A histidine on a helical face, with lysines, an arginine and patches of leucine nearby, marks this site on a histidine-containing phosphotransfer protein from Fagales. The binder is an antibody Fv. All structures and binding effects here are calculated, and only experiments could confirm them.

Target sequence: MGQFMQLEQLEDKDNPNFLETLFSLYFDDAPKVIATIEQILMPSEEVLVDFNKLDIKLHRLKGSSASVGANKVLKSVNKALESCKKGDVEGCKAEVEILKEDYNALKNRLQAYLQVSTLSSKCIRTHRKYSG

Starting design: VH: EVQLQQSGAELVRPGALVKLSCKASGFSITNSEMHWVKQRPEQGLEWIGWIDPDLDDTIYDPRFRGKASITADTSSNTAYLQLSSLTSEDAAVYYCATNGYTPYEPLLYWGQGTTLTVSA VL: DIQMTQSPSSLFASLGGKVTITCKASQDVGFFVAWFQHKPGKGPRLLIHYASILAPGIPSRFSGSGSGRDYSFSISNLEPEDIATYYCLQDEYYPTFGGGTKLEIK

Structure prediction before any mutation:
Amino acid sequence: MGQFMQLEQLEDKDNPNFLETLFSLYFDDAPKVIATIEQILMPSEEVLVDFNKLDIKLHRLKGSSASVGANKVLKSVNKALESCKKGDVEGCKAEVEILKEDYNALKNRLQAYLQVSTLSSKCIRTHRKYSG
Amino acid sequence: EVQLQQSGAELVRPGALVKLSCKASGFSITNSEMHWVKQRPEQGLEWIGWIDPDLDDTIYDPRFRGKASITADTSSNTAYLQLSSLTSEDAAVYYCATNGYTPYEPLLYWGQGTTLTVSA
Amino acid sequence: DIQMTQSPSSLFASLGGKVTITCKASQDVGFFVAWFQHKPGKGPRLLIHYASILAPGIPSRFSGSGSGRDYSFSISNLEPEDIATYYCLQDEYYPTFGGGTKLEIK
Repeated sequence: MGQFMQLEQLEDKDNPNFLETLFSLYFDDAPKVIATIEQILMPSEEVLVDFNKLDIKLHRLKGSSASVGANKVLKSVNKALESCKKGDVEGCKAEVEILKEDYNALKNRLQAYLQVSTLSSKCIRTHRKYSG
Repeated sequence: EVQLQQSGAELVRPGALVKLSCKASGFSITNSEMHWVKQRPEQGLEWIGWIDPDLDDTIYDPRFRGKASITADTSSNTAYLQLSSLTSEDAAVYYCATNGYTPYEPLLYWGQGTTLTVSA
Repeated sequence: DIQMTQSPSSLFASLGGKVTITCKASQDVGFFVAWFQHKPGKGPRLLIHYASILAPGIPSRFSGSGSGRDYSFSISNLEPEDIATYYCLQDEYYPTFGGGTKLEIK
């Protein structure tokens, strides 16, 4: 909640939909990165886990989650990175399941928050029209 | 304003070691990725590696393992590239780059480059 | 290692015209492709990321497309400021650049 309020302060007349744009990028990117991470972790009997690729993808998710203040997702990503450096596939899988749950919870809360923020902007614009 | 300021040109001897710096302003490198890229004359761009300063985690292109060492100092907001056992093949312009405070654009901000000359 | 084969290596074009540059990946890189502009004495400038999304502040006369292994980058309404070398990059794995395309405008 604190980081969401800080991000809201970045909205101004030059970027009236900044918050919606920022989280739209996150909601588009993160599911694709998570799907790639899952594919890396669920190889066939003939394909071993590529821990270097896993590390790269986890860092992409880390950066995007940190930038939007998704702290619960970020915590699980960091634990997955620790398991990745150890070559611990089961540890990575466990943390990925946790981050998926936290991602979905965040998405639901942020969509509700953005709808309220959008309605507030709409109300302000209507008030100026009739006050003038 | 995000800026990356790289250290000045270097002239070094073969077999020596050099440490190049990249000072960031306008954002904290702690929550970013700091990358290094090499460009030789008439050659393209070669990605060397990156560091996550928060975790002190590095990844290198296999061609640069044993040649390059990337470090960061979050208190000075500076990343470093150390090159060892220098040869004429290491003479190049070296860039640092970062995604800054947004991870959606890879290599969004670049430094001005540091020219490294290796001569006897 | 994923190789990016960029074509052509050089181009000549007229002001106001349109050019197209291609990159072919040695394996599937999905949408993890970016395009950069590089002028002498400066660091590269990001133009396109995620194969088709404009970077902040980049005008819409720049465009990108592609998926899988085949990617295209175009500049329409060419301006003198577009004289530069252009590079593709994949970051599905260890980032690798294409060989570059030097653009000259008359």

Numbering runs sequentially along each chain and follows no antibody scheme. That histidine, target H59, initially meets heavy-chain W50, D52 and D57 in CDR-H2. CDR-H3 rests against target L25, D29, G63 and S64, while CDR-L3 covers target N52, K53, I56 and K57. Each trial mutates the best design so far, called the incumbent, and is compared with it.

## Trial 1

Problem: What follows from heavy-chain L55D/light-chain Y93S, in CDR-H2 and CDR-L3?

Solution: The pair underperforms severely in silico. The leucine lies against target L81, while the tyrosine hydrogen-bonds to target D50 and touches target N52, K53 and I56. Small polar replacements may sacrifice that packing, but the variant cannot be placed reliably, and neither mutation can be blamed alone.

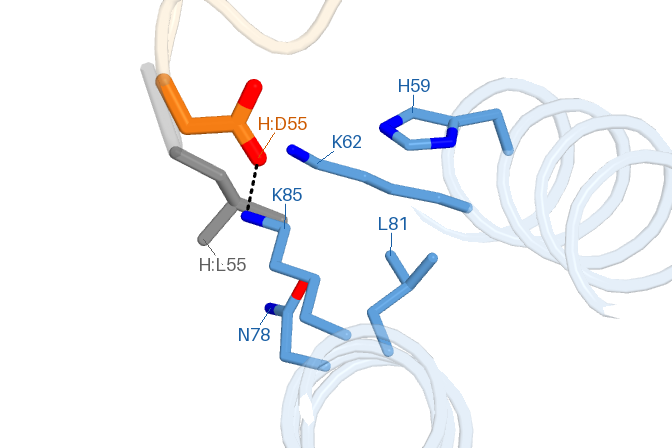
Heavy-chain L55D, with the old side chain gray, the new one orange, and target residues including K62, L81 and K85 blue. Here and below, any dashes link polar atoms that lie close in one sampled model; only those that persist from model to model count as bonds in the text.

## Trial 2

Problem: How does heavy-chain L55K/Y101H, spanning CDR-H2 and CDR-H3, compare?

Solution: It underperforms by a wide margin, so the starting design stays. Lysine brings positive charge near target K62, and histidine replaces a tyrosine that only grazes target S67. Repulsion is conceivable, but with two mutations and no dependable model of the complex, the cause remains open.

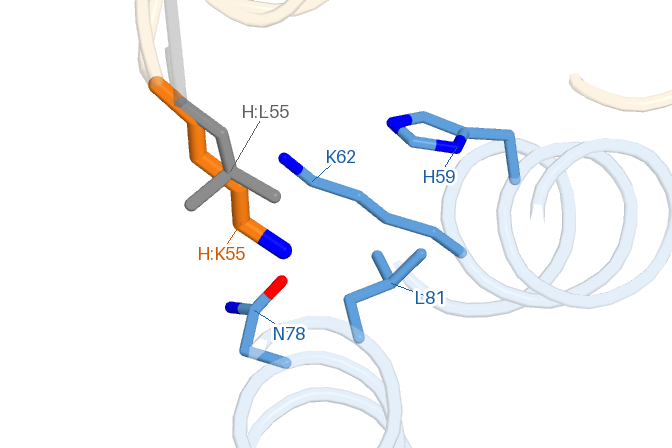
Heavy-chain L55K, overlaid on the earlier pose, near target H59, K62 and L81.

## Trial 3

Problem: Heavy-chain D54E lengthens an acidic side chain in CDR-H2. What is the effect?

Solution: This variant outperforms the start and becomes the incumbent. Both acids form a salt bridge with target K62, although only aspartate also packs against it. Elsewhere, heavy-chain Y101 and P103 gain contacts with target S67 and R60, respectively. The extra methylene may preserve the charge pair while letting CDR-H3 settle closer.

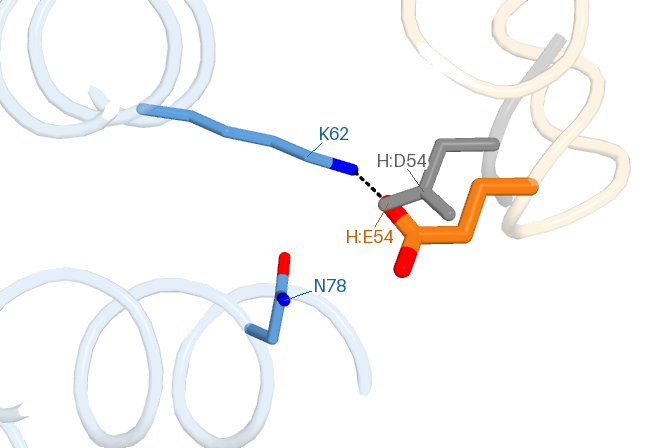
Heavy-chain D54E beside target K62 and N78.

## Trial 4

Problem: What happens when light-chain F32Y adds a hydroxyl to a CDR-L1 ring?

Solution: Tyrosine outperforms phenylalanine in silico and is carried forward. The ring still rests on target R60, and the residue now also touches and hydrogen-bonds to target D29. The two CDR-H3 contacts just gained disappear, suggesting that a hydroxyl donating to this carboxylate more than compensates.

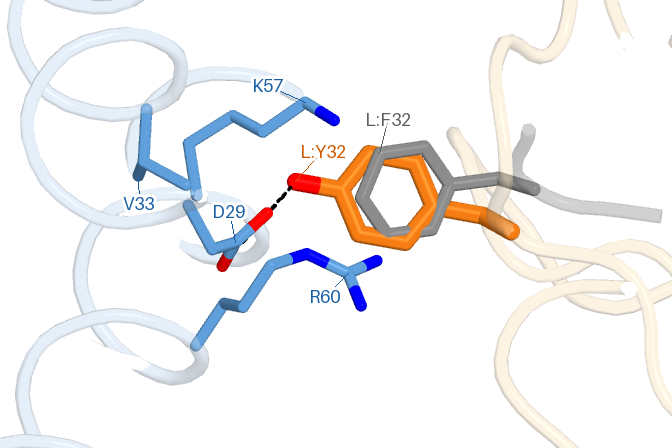
Light-chain F32Y among target D29, V33, K57 and R60.

## Trial 5

Problem: How does CDR-H2 respond to an acid introduced by heavy-chain L55E?

Solution: Performance is about the same, and leucine stays. Glutamate exchanges packing on target L81 for a salt bridge with target K62 and a backbone hydrogen bond to target K85, apparently an even trade. Negative charge here is therefore unlikely to explain trial 1 by itself.

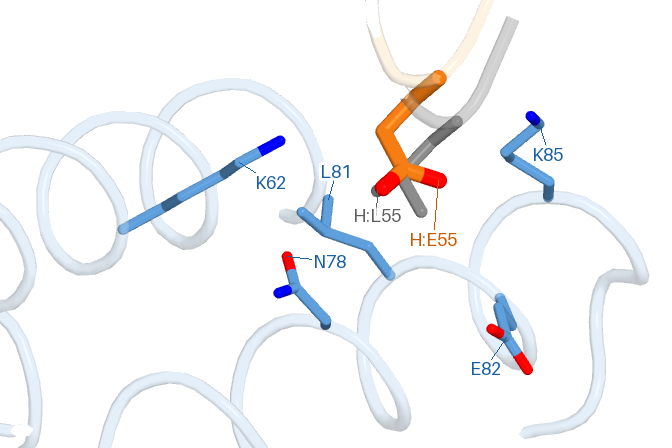
Heavy-chain L55E with target K62, L81 and K85.

## Trial 6

Problem: Heavy-chain D57Y swaps a CDR-H2 acid for an aromatic ring. How does it fare?

Solution: It underperforms the incumbent. Aspartate sits near the like-charged target D55 but forms a salt bridge with target K85. Tyrosine hydrogen-bonds to that target acid and still touches target H59 and K85, yet gives up the bridge. Light-chain Y93 also loses its hydrogen bond to target D50. The charge pair may be worth more than the added contact.

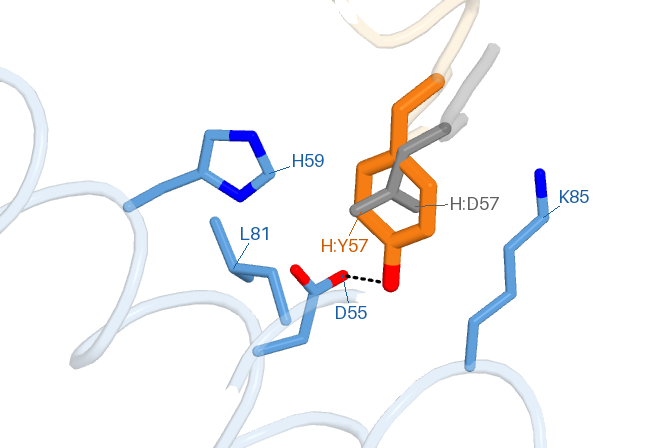
Heavy-chain D57Y near target D55, H59 and K85.

## Trial 7

Problem: What does removing a CDR-H3 hydroxyl through heavy-chain Y101F do?

Solution: The result is essentially a tie, so tyrosine remains. In the incumbent its ring lies on target L10, and phenylalanine touches both target L7 and L10. The hydroxyl seems dispensable against this nonpolar patch.

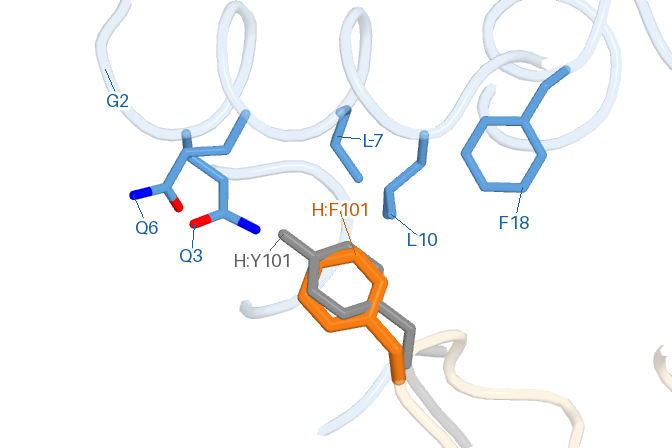
Heavy-chain Y101F alongside target L7, L10 and F18.

## Trial 8

Problem: Where does heavy-chain Y104E/light-chain Y50F, in CDR-H3 and CDR-L2, rank?

Solution: The combination underperforms in silico. Heavy-chain Y104 nestles against target L22, L25, D29 and S64, whereas glutamate merely brushes the surface. Light-chain Y50 contacts target L25 and hydrogen-bonds to target D28, and phenylalanine keeps neither interaction. An acid probably suits this mix of leucines and aspartates poorly, though either mutation could be responsible.

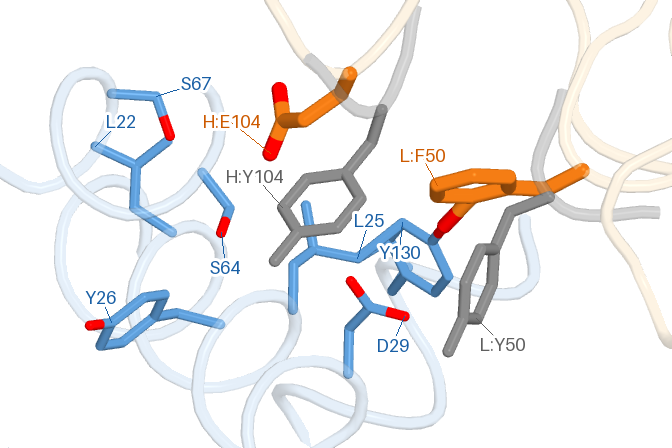
Heavy-chain Y104E/light-chain Y50F with target L22, L25, D29 and S64.

## Trial 9

Problem: What comes of heavy-chain E33H/light-chain D91E, in CDR-H1 and CDR-L3?

Solution: Together they underperform the incumbent. The new histidine touches target H59, as glutamate does. Light-chain D91, however, holds target R60 through a salt bridge and a backbone hydrogen bond, and its longer replacement loses both. Some CDR-H3 packing also goes. The acid's length may matter, but this pair does not isolate it.

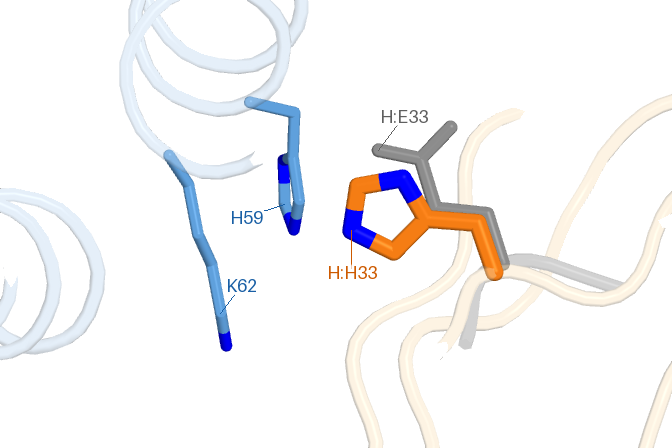
Heavy-chain E33H next to target H59 and K62.

## Trial 10

Problem: Heavy-chain P103N replaces a proline in CDR-H3. What results?

Solution: The variant roughly matches the incumbent and is not adopted. Proline covers target G63 and S64, while asparagine reaches only the glycine. Neither the rigid ring nor its serine contact appears essential.

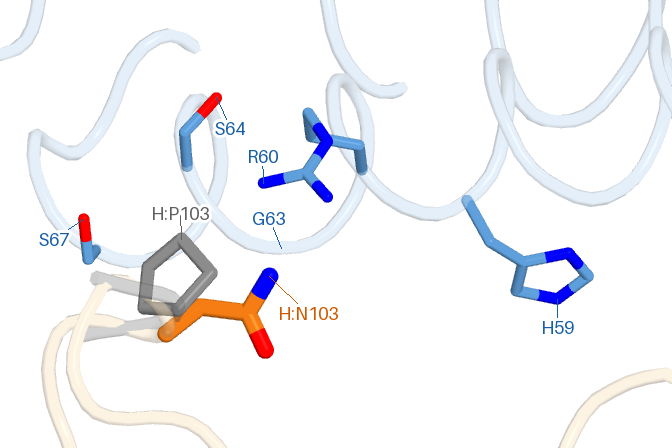
Heavy-chain P103N facing target R60, G63 and S64.

## Trial 11

Problem: How does extra CDR-H2 bulk from heavy-chain T58Y affect the design?

Solution: It makes no clear difference, and threonine stays. Threonine only skims target K85, and tyrosine finds no lasting partner, so this position probably lies outside the working interface.

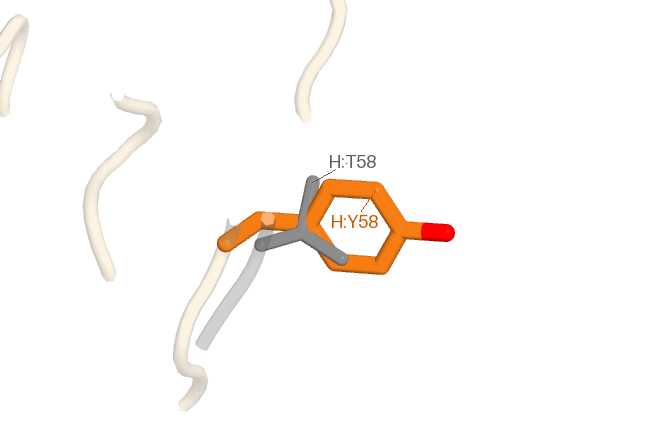
Heavy-chain T58Y, with no target residue close enough to draw.

## Trial 12

Problem: What is the outcome of heavy-chain Y101S, a small polar substitution in CDR-H3?

Solution: Serine underperforms tyrosine. The contact with target L10 vanishes, and heavy-chain T102, P103 and Y104 lose target L22, S64 and D29, respectively, although other loops gain contacts. Since phenylalanine is tolerated, the ring likely helps seat the whole loop.

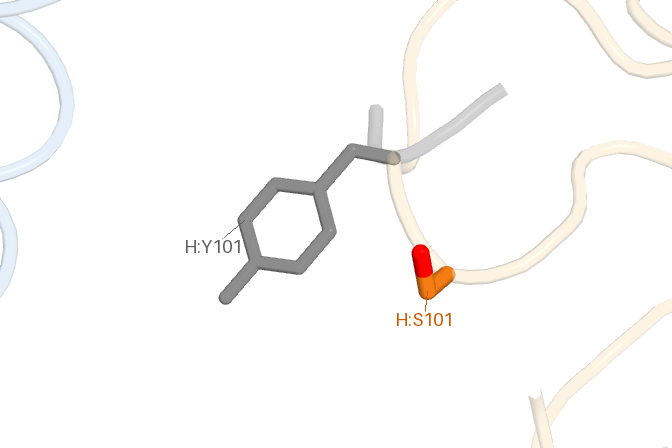
Heavy-chain Y101S, with the old binder overlaid on the new pose and no target residue within drawing range.

## Trial 13

Problem: Heavy-chain Y104W enlarges a CDR-H3 aromatic. How does it compare?

Solution: The two finish about level, leaving tyrosine in place. Tryptophan keeps the existing packing, adds target Y26 and hydrogen-bonds to target D29. Meanwhile, light-chain Y93 trades target D50 and I56 for target K57, which may offset the gain. Either ring appears to fit.

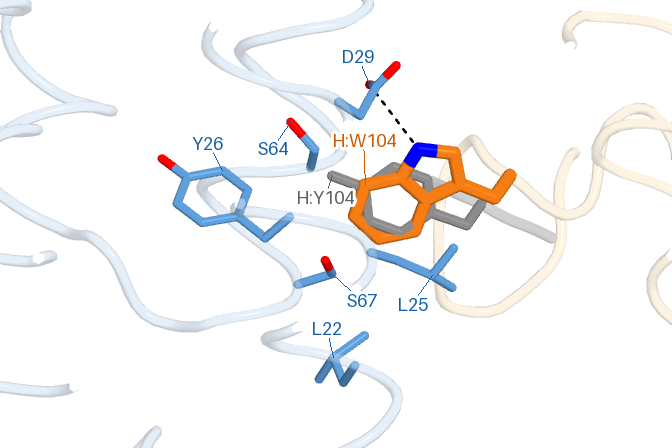
Heavy-chain Y104W among target L22, L25, Y26 and D29.

## Trial 14

Problem: What happens when heavy-chain E33L/light-chain E92Y replaces acids in CDR-H1 and CDR-L3?

Solution: The pair outperforms in silico, and both mutations join the incumbent. Leucine maintains contact with target H59. Tyrosine gives up the salt bridge to target K57 but lies against that lysine and retains the backbone hydrogen bond. Target R60 gains packing from heavy-chain Y104 and a hydrogen bond from light-chain Y32, while losing one from light-chain D91. Closer packing around these long basic side chains may explain the result, though neither mutation earns separate credit.

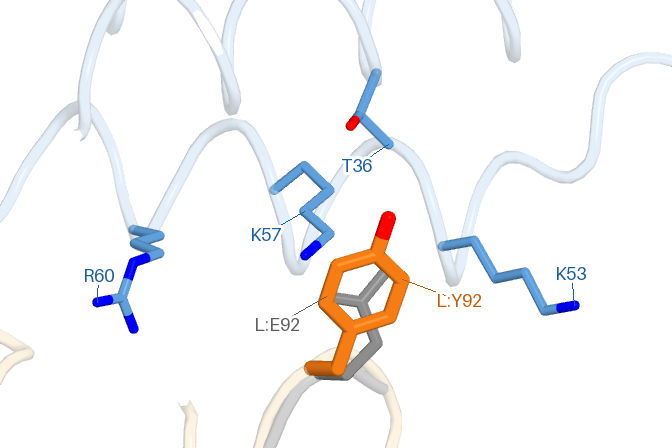
Light-chain E92Y near target K53, K57 and R60.

## Trial 15

Problem: What does heavy-chain Y109H do at the base of CDR-H3?

Solution: Performance holds steady, and the incumbent stands. Neither residue engages the target consistently, and a new contact between heavy-chain Y101 and target F18 brings no evident advantage.

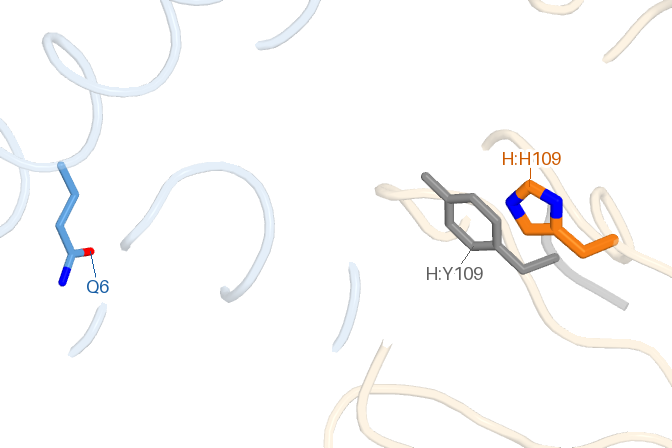
Heavy-chain Y109H with target Q6.

## Trial 16

Problem: How does heavy-chain W50T, at the start of CDR-H2, perform?

Solution: The threonine variant underperforms. Tryptophan spans target I56 and H59, while threonine reaches neither, and light-chain Y32 loses its hydrogen bond to target R60. The broad indole presumably fills space that a short side chain leaves empty.

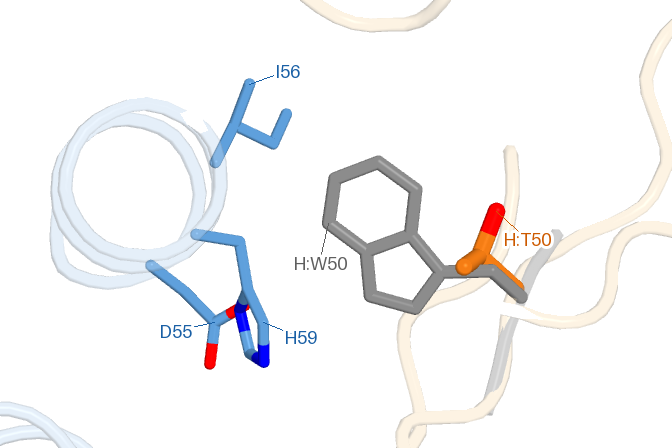
Heavy-chain W50T opposite target D55, I56 and H59.

## Trial 17

Problem: What follows from heavy-chain Y101H/light-chain Y94L, in CDR-H3 and CDR-L3?

Solution: This variant greatly underperforms in silico and is set aside. In the incumbent, heavy-chain Y101 rests on target L7 and L10, while light-chain Y94 touches target N52 and I56 and hydrogen-bonds to the asparagine. Histidine is more polar than tyrosine, and leucine lacks the hydroxyl. Both changes could hurt, but the modelled complex is too uncertain to show how.

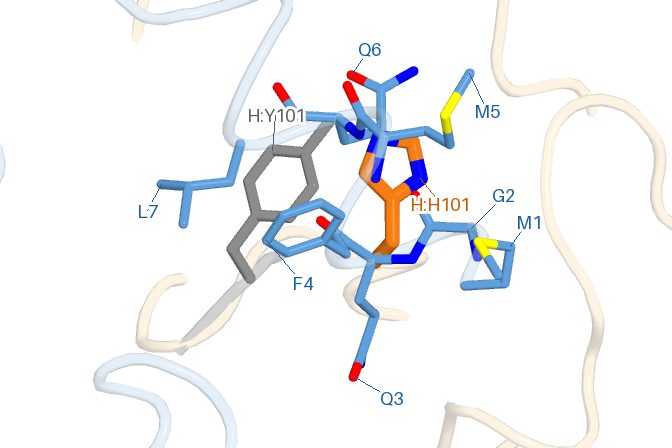
Heavy-chain Y101H, overlaid on the earlier pose, near target Q3, Q6 and L7.

## The overall best design

The best design combines heavy-chain E33L/D54E with light-chain F32Y/E92Y. It far outperforms the start in silico, and its interface is predicted with confidence.

Final sequence: VH: EVQLQQSGAELVRPGALVKLSCKASGFSITNSLMHWVKQRPEQGLEWIGWIDPELDDTIYDPRFRGKASITADTSSNTAYLQLSSLTSEDAAVYYCATNGYTPYEPLLYWGQGTTLTVSA VL: DIQMTQSPSSLFASLGGKVTITCKASQDVGFYVAWFQHKPGKGPRLLIHYASILAPGIPSRFSGSGSGRDYSFSISNLEPEDIATYYCLQDYYYPTFGGGTKLEIK

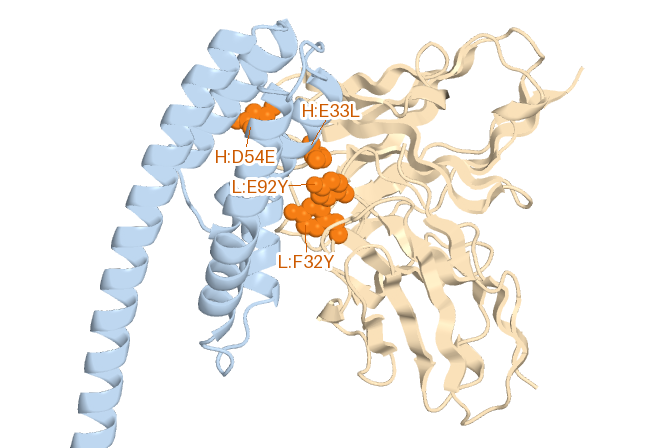
The final complex, with the target pale blue, the binder pale orange and side chains that differ from the start as orange spheres.

## What this target wants

Around target H59, the predictions favor a broad ring at heavy-chain 50 with acids nearby: heavy-chain D52 and E54 pair with target K62, and aspartate is preferred to tyrosine at heavy-chain 57. Against the target's leucines they favor aromatics, namely tyrosine or phenylalanine at heavy-chain 101 and tyrosine or tryptophan at heavy-chain 104.

Light-chain tyrosines 32, 50 and 94 combine packing with hydrogen bonds to target D29, D28 and N52, respectively, although only position 32 is tested alone. Heavy-chain L33 and light-chain Y92 are favored as a pair.

The predictions argue against shrinking heavy-chain 50 or 101. With evidence only from paired mutations, they also suggest caution with histidine at heavy-chain 101, an acid at heavy-chain 104, and replacing light-chain D91, Y93 or Y94. The changes tried at peripheral heavy-chain positions 58 and 109 offer little, and extra contacts alone do not ensure stronger predicted binding.